Side-chain replacements in a minibinder against general transcription factor IIH subunit 4

Target, general transcription factor IIH subunit 4: QRKSRRYYPTRLAINLASGISQGSTDVHQQGYLVVETNYRVYAYTAVLDSELQVALVALFCEMLYRFPNLVVAQVTRESVQQAIANGITAEQIIHFLRTHAHPEMMKQTPVLPPTITDQIRLWEMERDRLVFTEGVLYSQFLSQADYEVLCVRAKELGVLQWECAARRLMVVTPAGHTDVKRFWKRQKNS

Starting minibinder: MVILESSEETREEMIELYRAAERAGSEEDWDKIIERYAERVIKRHSGDVEVRVVLMQPRDKRR

A model of the two together, with the target as the first chain:
């Protein structure tokens, strides 16, 4: 909700994850983040609800040290790629860092070091170059004939995702697994 | 539908395979990478005939 008293501690995280710009955020004070070229992020947490601010930074940073008025975090390959796996984009991370940048950073152009923004984008591209598809691997066929019969059936059903005849391996879709397994059991029992 | 939850070790394997895929120049090279991954899964689950997996493939981008 816009500025509800319902306490939406994850409202900014939801906006980050959904790609929606700030439509109904409560007003935060001045920016509190200093981002350095060594990938360190310093969050000066003395003024506002620091638990929420720390939680938001933790969505895409590795937390290193926590002092009473300062959190030291680091932007890493692992922390960014984990955020991207959870549905956050590189541009959302960059937008968050830019929007909450400390006033001292606002004095420079660009506000964020290009080394940092470029690296975050490269880490996103690295993860996005692969397609991960769930499947069921069938292996350890007793004979080539057994393998070929099942492989042909999986192709007929349109559920074969990958095959390697030399090693008697095949991967089928999870949706097709039930039908392929049922067929295989019938072949063995006959 | 069953999803194999990634562990820290599985994630490192996926990143390793991703980096190897960046060096792959052909579909044949990519098939060899998938085969190696399948062999690692088979060894990890020795004795199982059917194993739930996540198949990693390069995103098709040439058109």
């Amino acid at each position: 909700q816009r500025k509800s008293r319902r306490y939406y501690p994850t409202r900014l995280a939801i906006n980050l994850a959904s790609g929606i710009s700030q439509g109904s955020t409560d007003v935060h004070q001045q920016g509190y983040l200093v981002v350095e070229t060594n990938y360190r992020v310093y969050a000066y947490t003395a003024v506002l609800d620091s638990e929420l601010q720390v939680a938001l930074v933790a969505l895409f940073c590795e937390m290193l040290y926590r002092f009473p008025n300062l959190v030291v975090a680091q932007v890493t390959r692992e922390s960014v790629q984990q955020a991207i796996a959870n549905g956050i984009t590189a541009e959302q991370i960059i937008h968050f860092l830019r929007t909450h940048a400390h006033p001292e950073m606002m004095k420079q152009t660009p506000v964020l070091p290009p080394t940092i923004t470029d690296q975050i984008r490269l880490w996103e591209m690295e993860r996005d170059r692969l397609v991960f598809t769930e499947g069921v691997l069938y292996s350890q066929f007793l004979s080539q004939a057994d393998y070929e019969v099942l492989c042909v059936r999986a192709k007929e059903l349109g559920v074969l995702q990958w095959e390697c005849a030399a090693r008697r391996l095949m991967v089928v879709t999870p949706a097709g697994h039930t039908d392929v397994k049922r067929f295989w059991k019938r072949q063995k029992n006959s | 539908m069953v999803i194999l939850e990634s562990s820290e070790e599985t994630r490192e394997e996926m990143i390793e395979l991703y980096r190897a895929a960046e060096r792959a120049g052909s579909e044949e090279d990519w098939d060899k990478i998938i085969e190696r991954y399948a062999e690692r899964v088979i060894k990890r689950h020795s004795g199982d005939v059917e194993v739930r997996v996540v198949l990693m493939q390069p995103r098709d981008k040439r058109r």

All structures and binding effects described here come from computation, not from experiment.

1. E50R and R52K alter the binder's second strand, where Glu50 contacts target His177 and forms a salt bridge with target Lys181, and Arg52 rests on target Val136. The variant underperforms the starting design in silico and yields no reliable model of the complex. An arginine facing Lys181 could turn attraction into repulsion, although its effect cannot be separated from that of R52K.

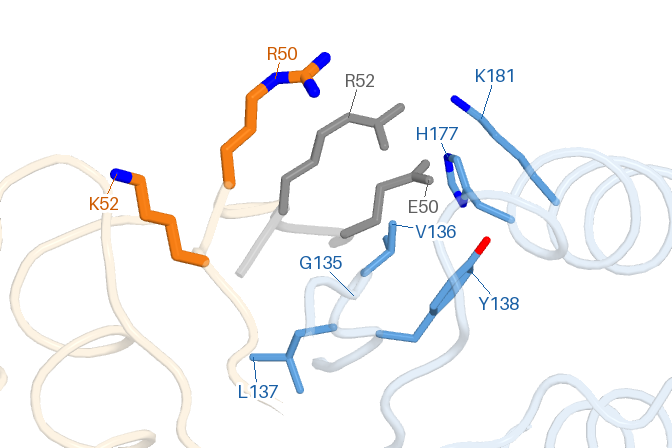
E50R and R52K on the starting pose, near target Val136, His177 and Lys181, with old side chains gray, new ones orange and target residues blue. Each close-up shows one of several predicted models, with close polar atoms joined by dashes; the text follows the consensus of the predictions, so the two can differ.

2. E39M replaces a glutamate in the binder's second helix that ion-pairs with target Arg167, and V51I a second-strand valine whose backbone hydrogen-bonds to target Leu137. Predicted affinity rises, and this variant becomes the current lead. Met39 lies against Arg167 without the salt bridge, while Ile51 keeps the backbone bond and adds packing on Leu137. Elsewhere, binder Ile3 gains contact with target Trp162, and binder Val49 leaves target Trp184. Better nonpolar packing may explain the gain, but neither replacement is tested alone.

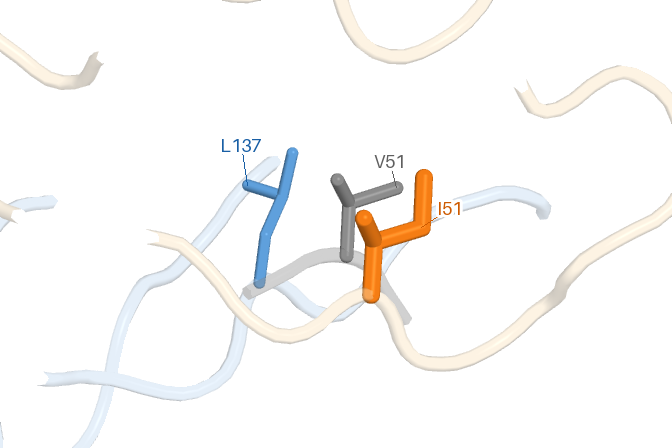
V51I beside target Leu137.

3. R19Q removes a positive charge from the binder's first helix, at a position with no stable target contact. Computed binding is about the same, so the current lead stands. Gln19 also stays free of the target, which probably explains the tolerance, and a contact between binder Trp30 and target Leu130 appears without evident benefit.

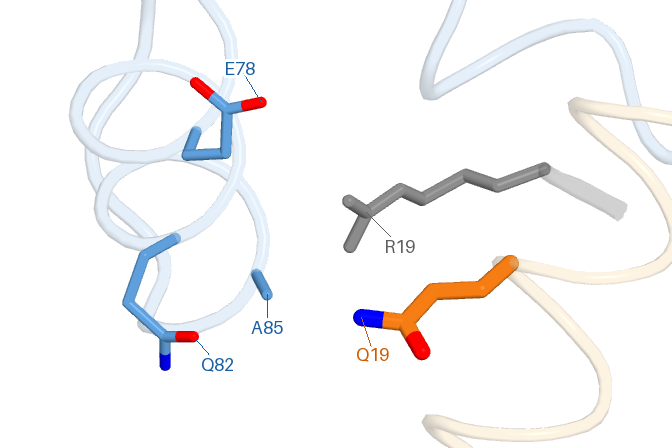
R19Q with target Glu78, Gln82 and Ala85.

4. A21M lengthens a first-helix side chain that has no lasting hold on the target. The variant performs on a par with the current lead in silico and is not retained. Met21 finds no partner on the target either, so the added nonpolar surface apparently goes unused at the interface.

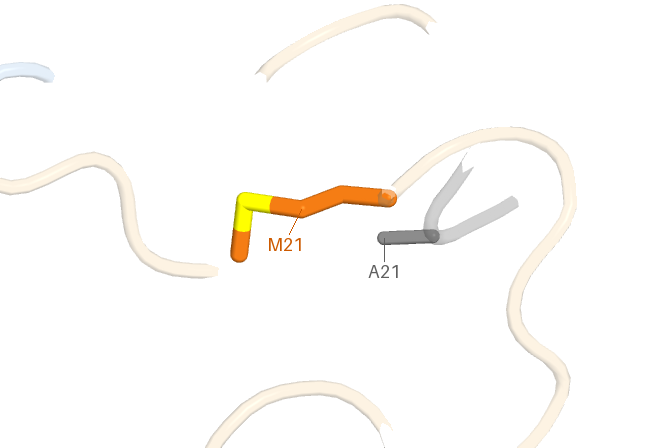
A21M, with no target residue close enough to draw.

5. R11Y changes a first-helix arginine that lacks a persistent target contact, and E50Q neutralizes the glutamate that lies against target Tyr138, His177 and Lys181. Predicted affinity holds level, and neither replacement is kept. Tyr11 does not engage the target. Gln50 gives up the Lys181 salt bridge but packs against target Val136, Tyr138, His177 and Trp184. The ion pair thus seems dispensable, perhaps because other contacts compensate, and losing it is unlikely by itself to explain variant 1.

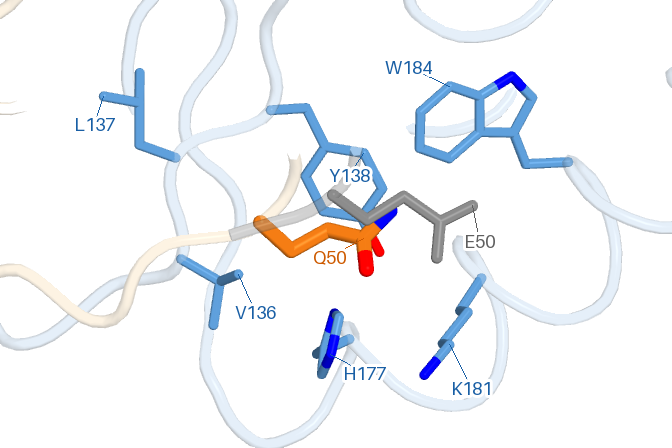
E50Q among target Val136, Tyr138, His177, Lys181 and Trp184.

6. E22D shortens a first-helix glutamate that has no regular target contact in the current lead. P58E replaces a proline at the end of the second strand that grazes target Arg129 and Leu130. The variant is predicted to bind about as well as the current lead, which remains in place. Glu58 forms a salt bridge with Arg129, Asp22 brushes the same arginine, and binder Ile15 meets target Phe132. An ion pair at the rim of an interface competes with water, which may be why this one brings no net gain.

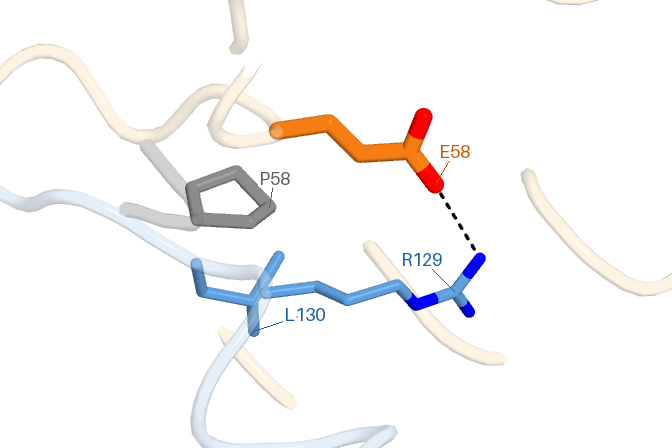
P58E beside target Arg129 and Leu130.

7. I15L moves the branch point of a first-helix side chain that does not consistently touch the target. Computed binding barely moves, and Ile15 is retained. Leu15 makes no consistent contact either, so this exchange of similar nonpolar residues probably leaves the interface as it was.

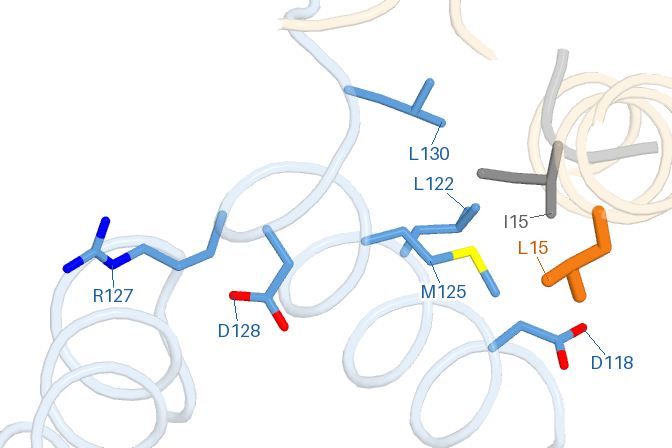
I15L with target Asp118, Leu122, Met125, Arg127, Asp128 and Leu130.

8. I15P puts proline at the same first-helix position, and D31S removes a charge from the second helix. Neither original residue is in stable contact with the target. In silico the variant matches the current lead, and it is set aside. Both new residues likewise lack stable contacts. Proline usually disrupts a helix, so the tolerance suggests that the modelled interface depends little on position 15, without showing that the fold is unharmed.

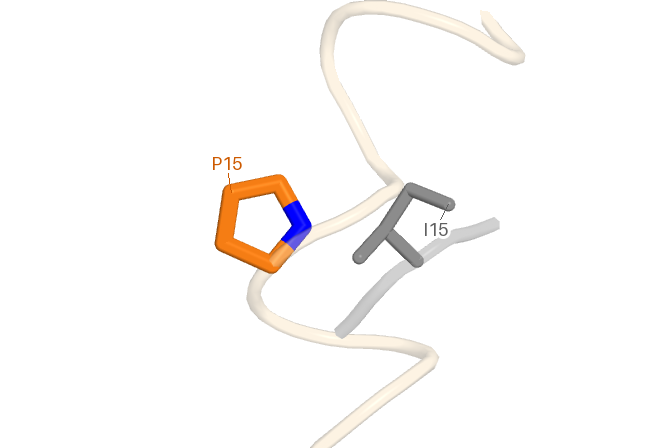
I15P, with no target residue near enough to be shown.

9. E35Q and V41W both fall in the binder's second helix, where Glu35 forms a salt bridge with target Arg167 and Val41 only skims target Leu137. Predicted affinity falls, and the current lead is unchanged. The complex cannot be modelled with confidence, so the new contacts are unknown. Glutamine cannot supply the charge that complements Arg167, and tryptophan may be too large for the space around position 41. Either could be responsible.

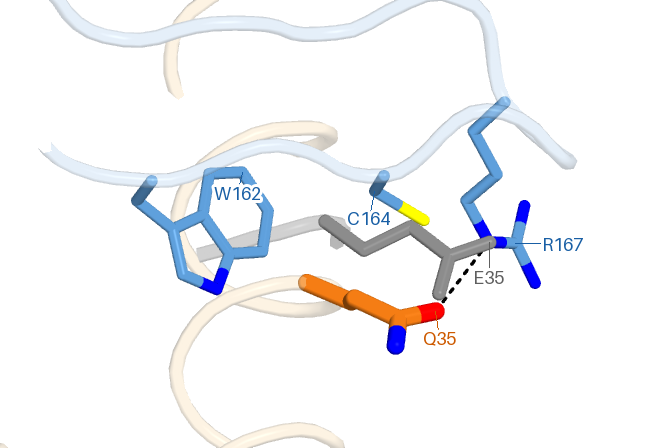
E35Q near target Trp162, Cys164 and Arg167.

10. I34S replaces a second-helix isoleucine that packs against target Trp162, and P58G the proline lying lightly against target Arg129 and Leu130. The variant is predicted to bind far worse and is discarded. No dependable pose emerges. Serine would offer little nonpolar surface to the tryptophan ring, and glycine could loosen the end of the strand. Because variant 6 tolerates the loss of Pro58, I34S is the likelier cause, though a glycine-specific penalty remains possible.

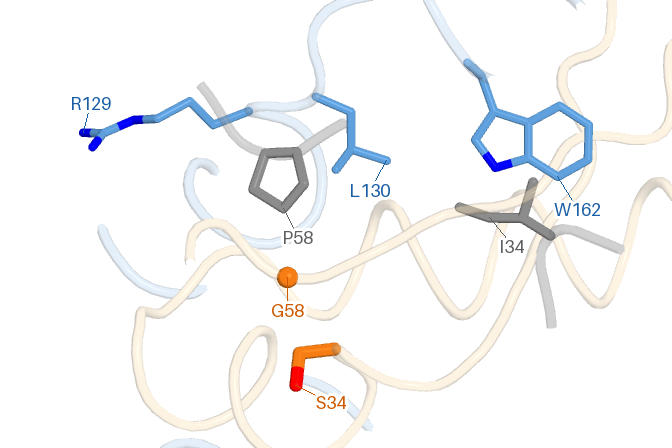
P58G and I34S on the earlier pose, with target Arg129, Leu130 and Trp162.

11. I3G removes a first-strand side chain that contacts target Trp162 and Val171. Q57L changes a second-strand residue whose backbone hydrogen-bonds to target Val131. Computed binding stays essentially level, and the current lead is kept. Gly3 loses its grip on the target, whereas Leu57 preserves the backbone bond and adds packing on target Thr133. Binder Asp31 now hydrogen-bonds to Trp162, binder Glu35 packs against that ring, and binder Trp30 reaches target Leu130. These gains may offset the missing isoleucine.

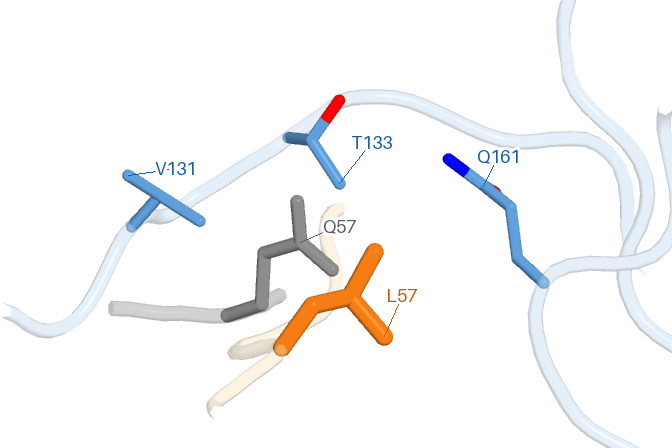
Q57L with target Val131, Thr133 and Gln161.

12. V41F places an aromatic ring in the second helix, where valine makes only glancing contact with target Leu137. This variant underperforms the current lead in silico, so Val41 stays. Its bound arrangement is uncertain, but the single replacement ties the loss to position 41. Together with V41W in variant 9, it suggests that a large ring crowds either the interface or the binder's own core.

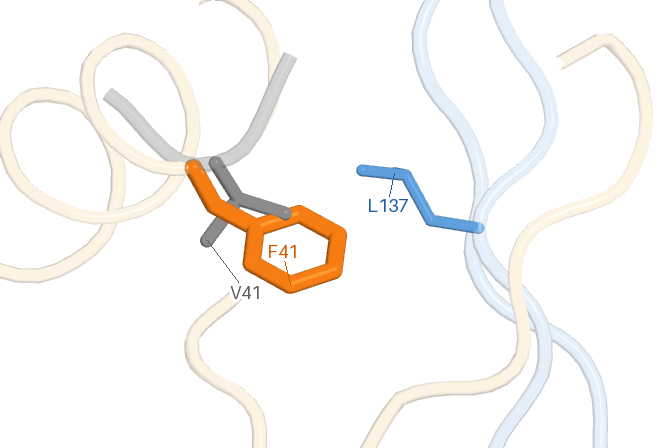
V41F on the earlier pose, beside target Leu137.

13. I34Y and I51W exchange two binder isoleucines for aromatic residues. Ile34 rests on target Trp162, and Ile51 both packs against target Leu137 and hydrogen-bonds to its backbone. Computed binding goes down, and both isoleucines remain. With no trustworthy pose, the reason can only be inferred: the rings may overfill sites suited to branched aliphatic side chains. Both variants that alter Ile34 are predicted to bind worse, but each carries a second replacement.

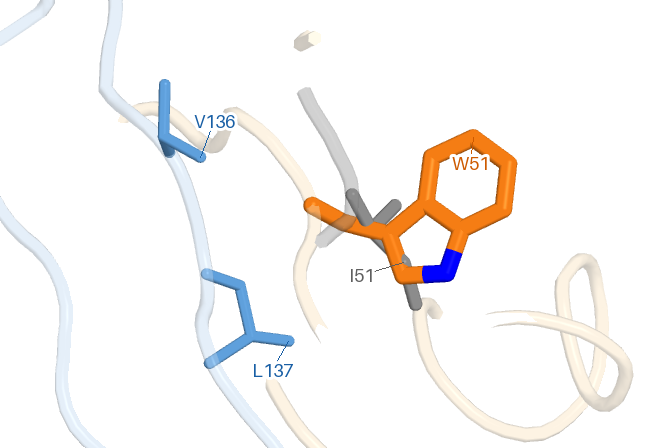
I51W on the earlier pose, next to target Val136 and Leu137.

14. W30D substitutes a small acidic residue for a tryptophan early in the second helix. Trp30 touches target Leu130 in the starting design but has no persistent target contact in the current lead. Predicted affinity rises sharply, and the variant becomes the current lead. Asp30 makes no stable contact, and the contacts of binder Ile3 with target Trp162 and binder Met56 with target Leu130 disappear, so the interface does not explain the gain. One possibility is an effect on the binder's fold, since acidic residues often suit the first turn of a helix.

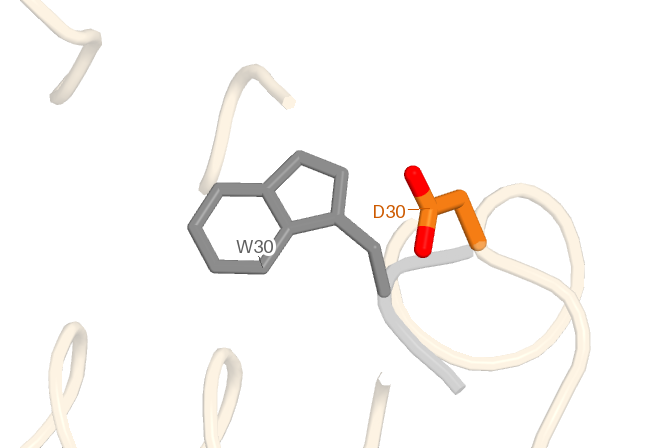
W30D, with no target residue within drawing range.

15. E22N changes the first-helix glutamate, which still has no regular target contact. D48P alters the loop before the second strand, where Asp48 makes a backbone hydrogen bond with target Gln140. The variant underperforms the current lead by a wide margin in silico and is dropped. Pro48 now only grazes Gln140, Asn22 brushes target Asp128, and the binder shifts. Binder Met14 leaves target Phe132, and binder Ile42 leaves target Leu169. Binder Arg52 trades target Val136 for a salt bridge with target Glu134, while binder Met56 regains target Leu130. Proline lacks an amide hydrogen and restricts the backbone, making D48P a plausible cause, although E22N may contribute.

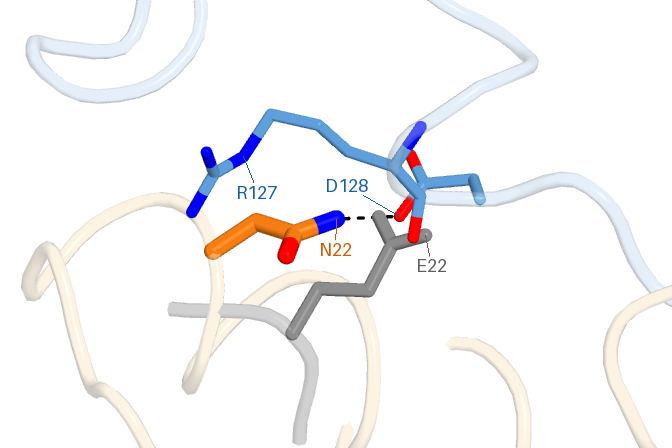
E22N near target Arg127 and Asp128.

16. R23Y replaces a first-helix arginine that forms no stable contact with the target. Computed binding goes down steeply, and Arg23 is retained. Tyr23 has no stable contact either, and the only notable change is that binder Met56 again touches target Leu130. The contacts do not account for the loss, which may arise within the binder itself.

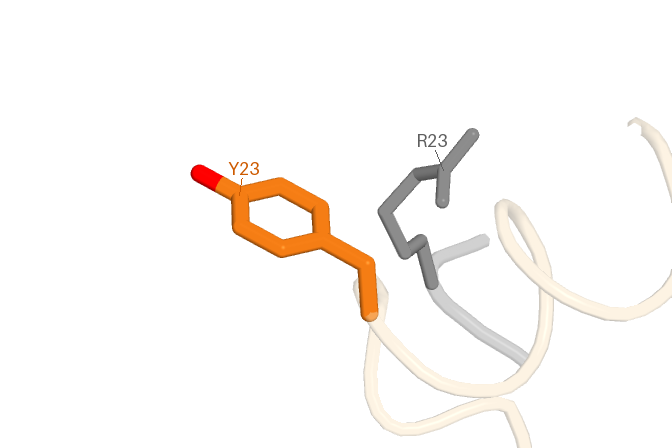
R23Y, with no target residue close enough to appear.

The best design overall is variant 14, which carries E39M, V51I and W30D. It is predicted to bind far better than the starting design, and its interface is modelled with confidence.

Final minibinder: MVILESSEETREEMIELYRAAERAGSEEDDDKIIERYAMRVIKRHSGDVEIRVVLMQPRDKRR

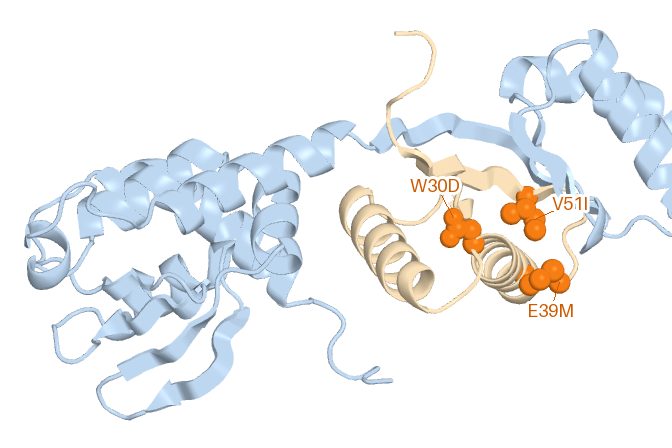
The final complex, with the target pale blue, the binder pale orange and side chains that differ from the start as orange spheres.

For this target, the predictions favor a binder that pairs a strand with the target's own. Binder residues 49, 51, 53, 55, 57 and 59 make backbone hydrogen bonds to target Ser139, Leu137, Gly135, Thr133, Val131 and Arg129, respectively, and Asp48 extends the pairing to target Gln140.

Around this strand, the models favor nonpolar side chains, mostly aliphatic. Binder Ile42, Ile51 and Val53 cover target Leu137; binder Val2, Leu4, Ile34 and Leu55 meet target Trp162; and binder Met14, Ile15, Val54 and Met56 surround target Phe132. Binder Tyr18 rests on target Leu130. Near the target's basic residues, acidic or neutral side chains suit the models: binder Glu35 and Met39 face Arg167, and position 50 accepts glutamate or glutamine near Lys181.

The predictions argue against a large aromatic residue at binder position 41. Less certainly, since these were paired replacements, they disfavor serine or tyrosine at 34, tryptophan at 51, proline at 48 and arginine at 50. Positions without stable target contacts also matter: aspartate is strongly preferred to tryptophan at 30, and arginine to tyrosine at 23.